Client: The target is a HEPN domain-containing protein from an unclassified Smithella, with this sequence: MEAHVEYWLTQSDNDLPVAESMLGNGHYTWCLFIGHLVLEKLFKAIYVREHQKIAPRIHDLVKLAKSTSLNLSDEQLVFLSEVSDFSMEGRYPDEKNQFARKCDKQFAMDYLRRIKEMRSWLRKQIEK

The starting design is a 65-residue minibinder: MSEEEKKEQLAIYFMFILNLLSDIQFVRENADDDDDDDGDDDIDFYKNILKRFIKLYLEIVKKSQ

Structure prediction before any mutation:
């Protein structure tokens, strides 16, 4: 299962510069959606290492985090809940339109910075 | 943005398309016999992302011509 751990870590690393490029080009909803994938894949890597099983078919970051042994603060869990909503999976068009209007440059810059901070924290947990 | 920067940007976006294809293949190769019962379909998840992103990619390619 270590090959699966490496797969998810590699794919997370490959997705981050795409999210940054989306921000730089004004594709703010794409930026944050891909930022969600960055964190999702890190949690999947942690899960595979801890359980030695195929990563779960879960895209909600809070559910993924709770499937690991990580000790996350309430603030971290609230943040992961917010980022999980950026995928807009299963949402109706009005909800997607409301998110697109809210997700301006400053919103995307702030959340991507926080996603990168969470990524750094997660990578330190993986390397222990 | 310069033409060189636009080409580099499109290369990054094309890499994301390849990453999504890799994710679809990886999930398919590691799926068990029972991938119809969870209500959570990883393959459909990545395929839907791919469809939406290809539309964006092609729009950007058209504008850079």
């Amino acid at each position: 299962m270590e090959a699966h751990v490496e797969y998810w870590l590699t794919q997370s690393d490959n997705d981050l510069p795409v999210a940054e490029s989306m921000l730089g080009n004004g594709h703010y909803t794409w930026c944050l959606f891909i930022g969600h994938l960055v964190l999702e894949k890190l949690f999947k890597a942690i899960y595979v290492r801890e359980h030695q099983k195929i990563a779960p078919r879960i895209h909600d970051l809070v559910k993924l985090a709770k499937s690991t042994s990580l000790n996350l603060s309430d603030e971290q869990l609230v943040f992961l809940s917010e980022v999980s909503d950026f995928s807009m999976e299963g949402r109706y068009p009005d909800e997607k339109n409301q998110f697109a209007r809210k997700c301006d440059k400053q919103f995307a810059m702030d959340y991507l910075r926080r996603i990168k901070e969470m990524r750094s924290w997660l990578r330190k947990q993986i390397e222990k | 943005m310069s033409e060189e920067e636009k080409k580099e940007q499109l290369a990054i976006y094309f890499m994301f398309i390849l990453n999504l294809l890799s994710d679809i293949q990886f999930v398919r190769e590691n799926a068990d016999d029972d991938d119809d019962d969870d209500g959570d379909d990883d393959i459909d998840f990545y395929k839907n992302i791919l469809k939406r992103f290809i539309k964006l990619y092609l729009e950007i390619v058209k504008k850079s011509q």

Where do they meet?

Consultant: Two binder helices lie across a mostly helical site. The first runs from the target's Asn25, past Val18 and Gln11, to Tyr7 and His4. The second covers a hydrophobic patch around the target's Trp30, Phe33 and Leu37 and reaches a polar area formed by Glu40, Lys44, Arg57 and His59. All structures and outcomes here are computed predictions, and none has been confirmed by experiment.

Client: What happens with Gln9 to Asn, in the binder's first helix?

Consultant: It scores about the same as the starting design, so Gln9 stays. Glutamine rests against the target's Asn25, while the shorter asparagine hydrogen bonds to Ser21 and Asn25, and binder Tyr46 gains contact with target His59. The new bonds may do little more than replace bonds to water.

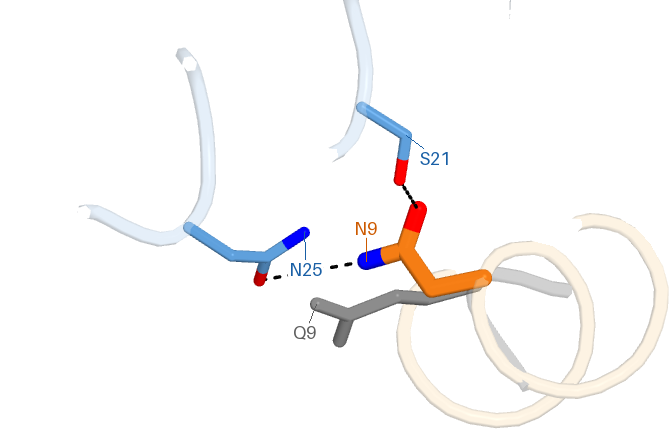
Binder Gln9 to Asn beside target Ser21 and Asn25, with the old side chain gray, the new one orange and target residues blue. Only one of the repeated predictions is pictured each time, with dashes for its possible hydrogen bonds; the text counts only contacts that most of the models share.

Client: And Asp42 to Glu, in the second helix?

Consultant: This mutant is a better predicted binder and becomes the best design so far. Either acid forms a salt bridge with the target's Lys44, lies against Arg57 and hydrogen bonds to His59. Glutamate is longer by a methylene group, which may let it meet those partners with better geometry, even though it also approaches the negative charge of target Glu40.

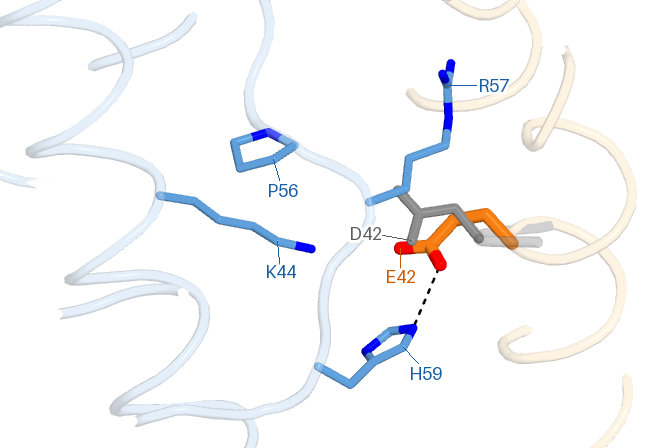
Binder Asp42 to Glu, with target Lys44, Arg57 and His59.

Client: With Glu42 in place, what does Gln9 to Ala do?

Consultant: Predicted affinity is essentially unchanged, and the mutation is not kept. Alanine only grazes the target's Ser21 and Asn25, so glutamine's fuller contact with Asn25 seems to contribute little.

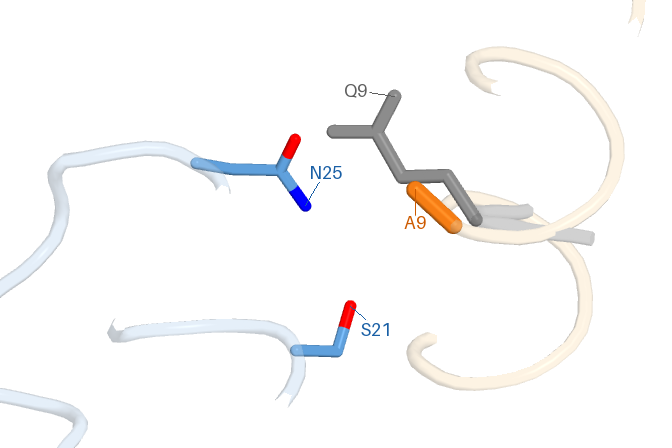
Binder Gln9 to Ala, near target Ser21 and Asn25.

Client: How about Asn19 to His, midway along the first helix?

Consultant: It scores level with the best design so far, which keeps Asn19. A hydrogen bond involving the backbone still links this position to the target's Gln11. The ring gives up asparagine's hydrogen bond to target Asp15 and leans on Asn14 instead, plausibly an even trade.

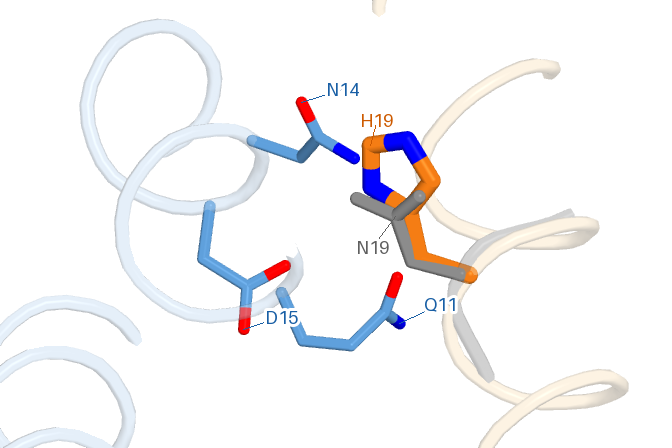
Binder Asn19 to His, among target Gln11, Asn14 and Asp15.

Client: What about Arg52 to Ile, in the second helix?

Consultant: The mutant is predicted to bind more weakly, so Arg52 remains. Arginine lies along the target's Trp30, Tyr92 and Asp94, forming a salt bridge with the last, whereas isoleucine reaches only Trp30. Binder Ile49 also loses touch with Trp30, and contacts shift along the first helix. A short, branched hydrocarbon may be a poor match for this partly polar edge, though the wider shifts could matter too.

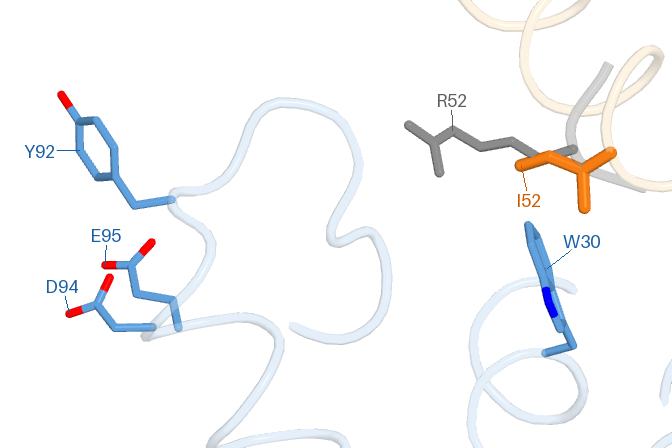
Binder Arg52 to Ile, with target Trp30, Tyr92 and Asp94.

Client: And Asp38 to Glu, near the start of that helix?

Consultant: There is no real change in predicted affinity, and Asp38 stays. Either acid only brushes the target's Arg57, so the extra length creates no salt bridge here.

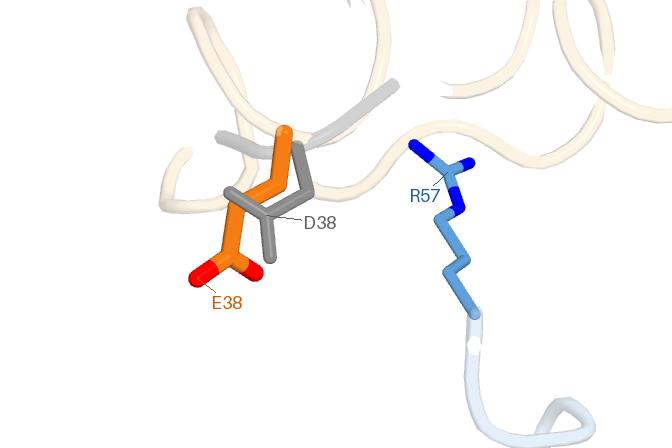
Binder Asp38 to Glu, near target Arg57.

Client: How does Phe16 to Leu fare, in the first helix?

Consultant: It scores below the best design so far and is dropped. Phenylalanine sits against the target's Asp15, Val18, Ile34 and Leu37, of which leucine retains just Val18 and Ile34. Elsewhere, binder Gln9 gains a hydrogen bond to target Asn25, and binder Asp23 is no longer close to the like charge of target Asp15, but these do not compensate. Leucine is hydrophobic too, yet it probably fills this space less well than a broad aromatic ring.

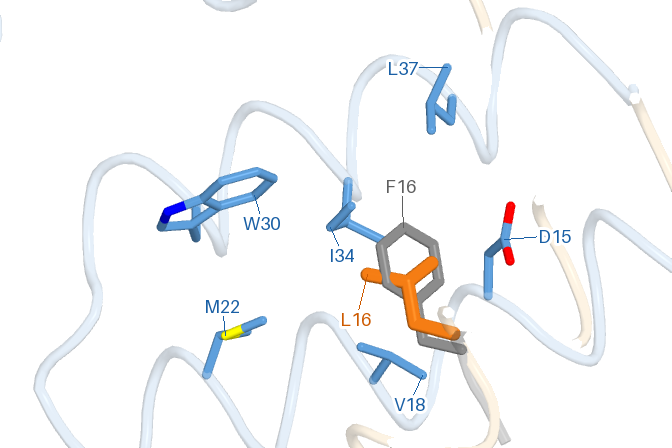
Binder Phe16 to Leu, among target Asp15, Val18, Ile34 and Leu37.

Client: What does Asp38 to Ala give?

Consultant: An equally good predicted binder, which is not carried forward. Alanine has the same marginal contact with target Arg57 as aspartate, suggesting that the charge at this position does little for the interface.

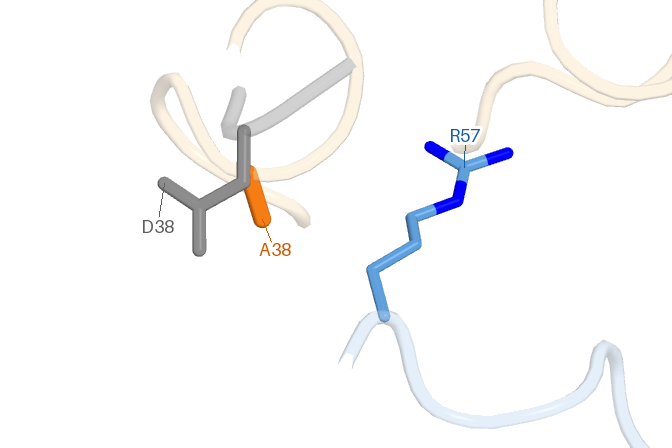
Binder Asp38 to Ala, shown with target Arg57.

Client: And Asp38 to Asn?

Consultant: That also scores about the same, leaving Asp38 in place. The neutral amide is close to aspartate in shape and likewise only skims target Arg57. The position seems too peripheral for these differences to count.

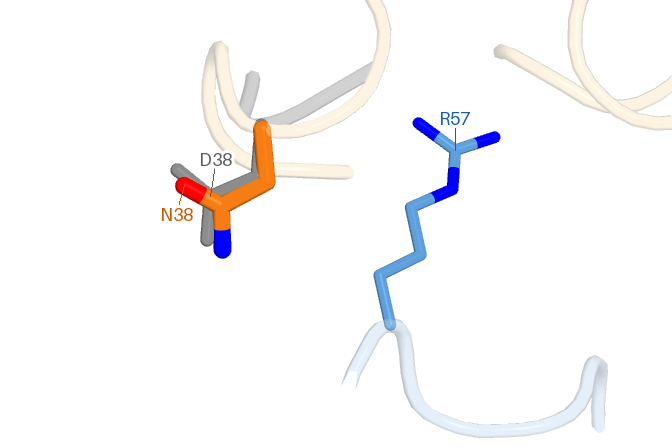
Binder Asp38 to Asn, alongside target Arg57.

Client: What happens with Ser22 to Phe, in the first helix?

Consultant: Predicted affinity holds steady, and Ser22 is retained. Removing the hydroxyl removes its hydrogen bond to the target's Tyr7, although a backbone bond to that residue survives. The hydroxyl appears dispensable, and the large ring finds no new packing.

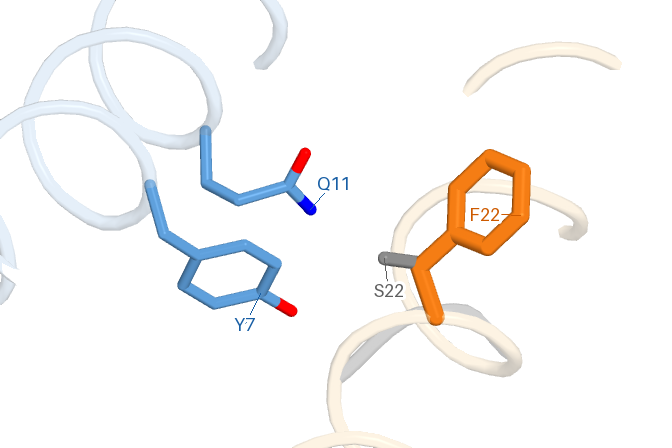
Binder Ser22 to Phe, beside target Tyr7 and Gln11.

Client: And Phe45 to Trp, in the second helix?

Consultant: This mutant is predicted to bind more tightly, so Trp45 joins Glu42 in the best design so far. Both rings press against the target's Phe33, Leu37 and His59. Since the partners are the same, a reasonable inference is that the larger indole covers this mostly hydrophobic surface more completely.

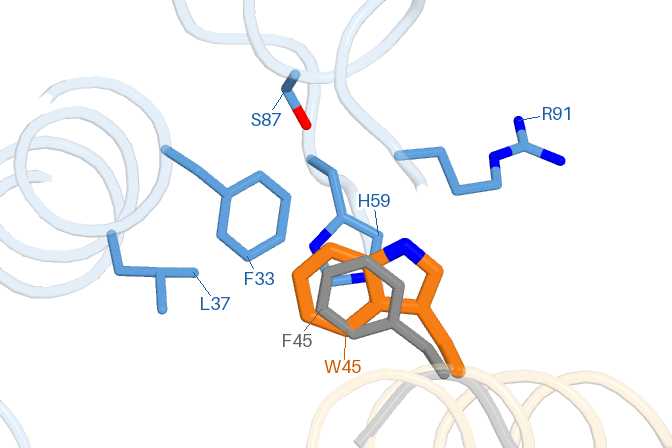
Binder Phe45 to Trp, with target Phe33, Leu37 and His59.

Client: On that design, what does Gly39 to Ala do?

Consultant: It scores above the best design so far, and Ala39 is carried forward. Like glycine, alanine hardly reaches the target's Arg57, but binder Asp35, in the loop between the helices, gains a salt bridge to it. Alanine favors helical structure more than glycine does, so it may steady the start of the second helix, where it sits, and help position that loop.

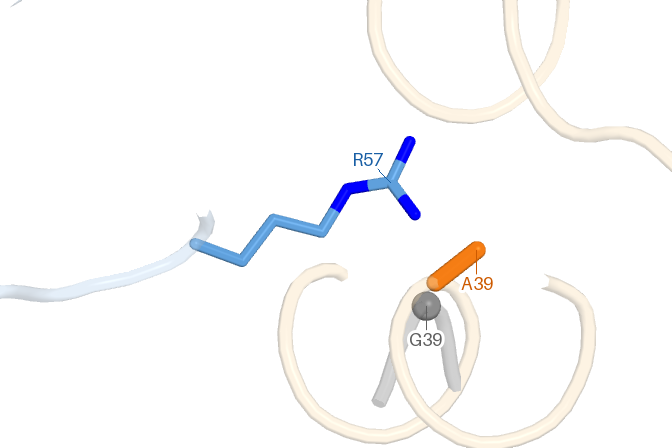
Binder Gly39 to Ala, near target Arg57.

Client: What about Arg52 to Glu?

Consultant: Predicted binding is about as strong as before, and Arg52 stays. Glutamate keeps the contact with target Trp30 and loses the one with Tyr92. Isoleucine loses Tyr92 as well, so that alone cannot explain its poorer result. In the present design arginine has no salt bridge to target Asp94, so there may be less to lose, or a flexible polar side chain may simply fit better than isoleucine.

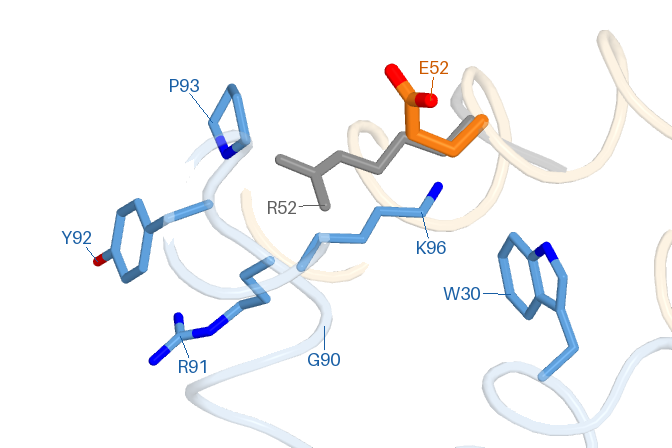
Binder Arg52 to Glu, with target Trp30, Arg91 and Tyr92.

Client: How does Phe26 to Trp do, late in the first helix?

Consultant: It ranks alongside the best design so far and is not adopted. Both rings lie against the target's His4, Tyr7 and Trp8. Phenylalanine may already cover the useful surface here, in contrast to position 45.

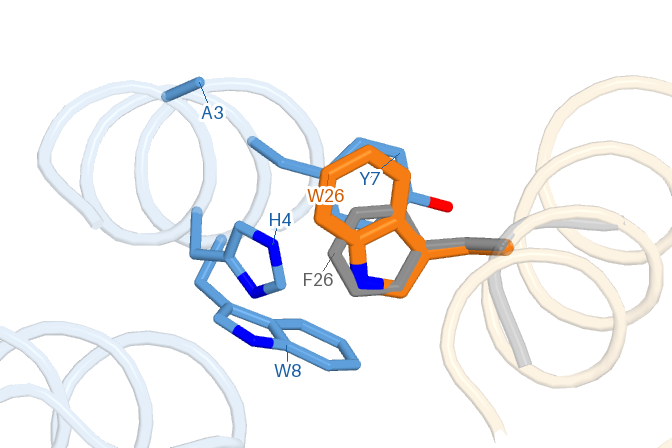
Binder Phe26 to Trp, against target His4, Tyr7 and Trp8.

Client: And Gln9 to Arg?

Consultant: The mutant is neither a better nor a poorer predicted binder, so Gln9 remains. Arginine keeps the contact with target Asn25 and adds a hydrogen bond to it, while binder Tyr13 loses its packing against target His27. With asparagine and alanine also neutral, position 9 looks tolerant of both size and charge.

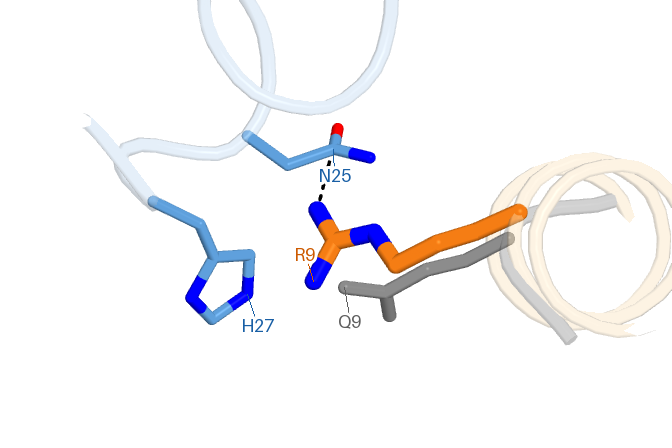
Binder Gln9 to Arg, beside target Asn25 and His27.

Client: What comes of Asp23 to Val, in the first helix?

Consultant: Predicted affinity hardly moves, and Asp23 is kept. Aspartate hydrogen bonds to the target's Tyr7 and Gln11 and forms a salt bridge with Lys41. Valine retains only a backbone bond to Tyr7, but settles against Trp8. Farther away, binder Leu56 gains contact with target Met22, and binder Tyr13 stops resting on target His27. New hydrophobic contact may offset the lost polar bonds.

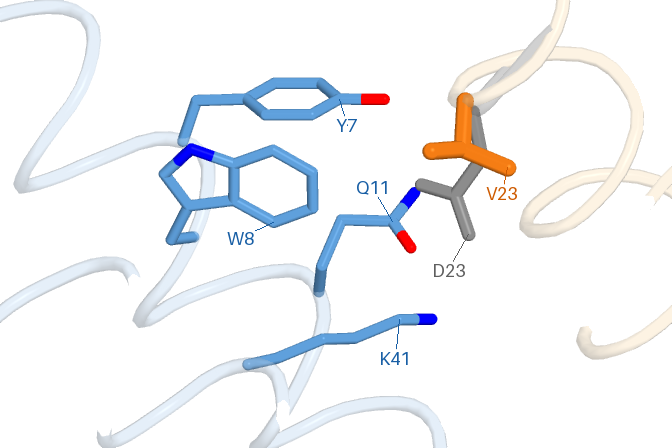
Binder Asp23 to Val, among target Tyr7, Trp8, Gln11 and Lys41.

Client: And Ile12 to Tyr, earlier in the same helix?

Consultant: It scores much the same, so Ile12 stays. Isoleucine touches the target's Val18 and Ser21, while tyrosine touches Pro17 and Ser21. The ring seems to move the contact along the target helix without improving it.

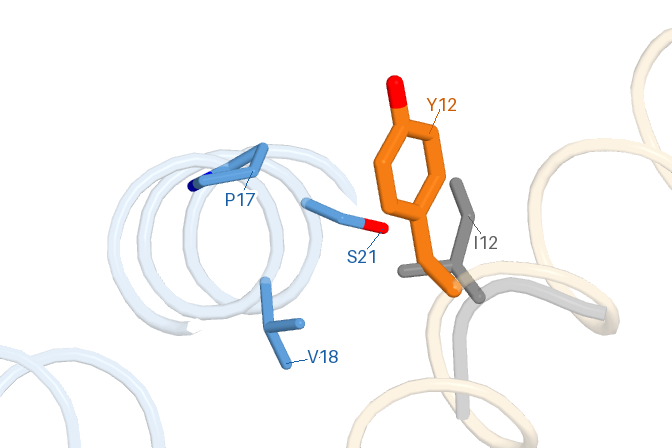
Binder Ile12 to Tyr, with target Pro17, Val18 and Ser21.

Client: What does Phe16 to Tyr do?

Consultant: It is predicted to bind about as tightly, and Phe16 is retained. Tyrosine holds on to the target's Val18 and Ile34 and exchanges Leu37 for Asp15. Binder Leu56 again picks up target Met22, and binder Tyr13 loses its packing with target His27. Leucine and tyrosine both give up Leu37, but only leucine scores lower, which points to aromatic size or shape as the useful feature.

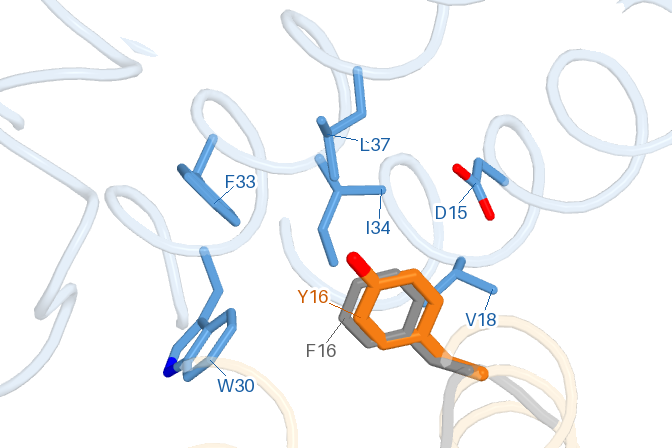
Binder Phe16 to Tyr, among target Asp15, Val18, Ile34 and Leu37.

Client: And Glu42 to Ser?

Consultant: Predicted affinity is lower, so Glu42 stays. Serine still touches the target's Arg57, but loses the salt bridge to Lys44 and the hydrogen bond to His59. Around Arg57, binder Asp36 takes over the salt bridge from Asp35, and binder Asn30 and Ala39 make new contacts. Neither this nor relief from the like charge of target Glu40 makes up the loss. Serine probably lacks both the reach and the charge that this spot favors.

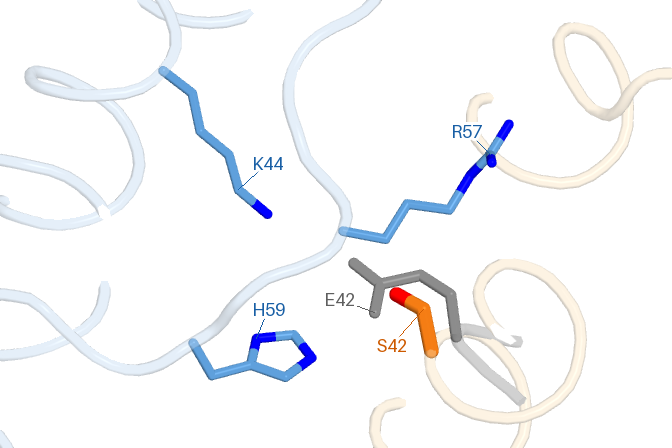
Binder Glu42 to Ser, with target Lys44, Arg57 and His59.

Client: Which design comes out best overall?

Consultant: The one combining Asp42 to Glu, Phe45 to Trp and Gly39 to Ala. It scores far above the starting design, and its interface is predicted with confidence. Its sequence is: MSEEEKKEQLAIYFMFILNLLSDIQFVRENADDDDDDDADDEIDWYKNILKRFIKLYLEIVKKSQ

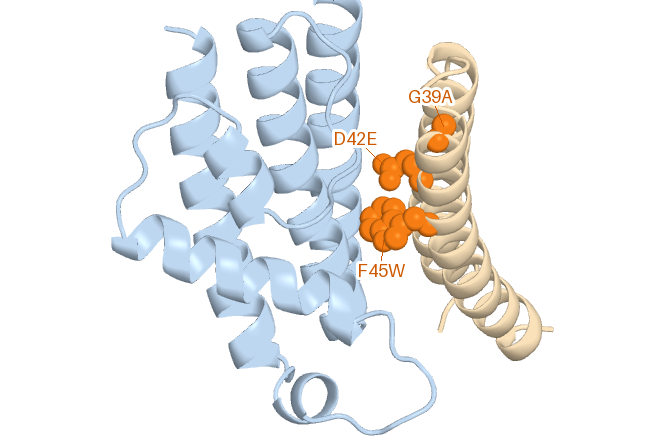
The whole final complex, with the target pale blue, the binder pale orange and the changed side chains Ala39, Glu42 and Trp45 as orange spheres.

Client: So what does this target want from a binder?

Consultant: The predictions favor aromatic side chains on its hydrophobic patch and a long acid beside it. Binder position 16 does well with phenylalanine or tyrosine against the target's Val18 and Ile34, and position 45 with tryptophan against Phe33, Leu37 and His59. At position 42, glutamate is preferred for engaging the target's Lys44 and His59. Alanine is favored over glycine at position 39, perhaps through helix support.

Binder positions 9, 12, 19, 22, 23, 26 and 38 accept the substitutions tried without gain, so an extra hydrogen bond or a bigger ring does not by itself raise predicted affinity. The binder's Tyr13, Ile49 and Phe53 also line the interface, but their importance is untested. The choices the predictions argue against are leucine in place of the ring at 16, serine in place of the acid at 42, and isoleucine at 52, where a long polar side chain looks safer.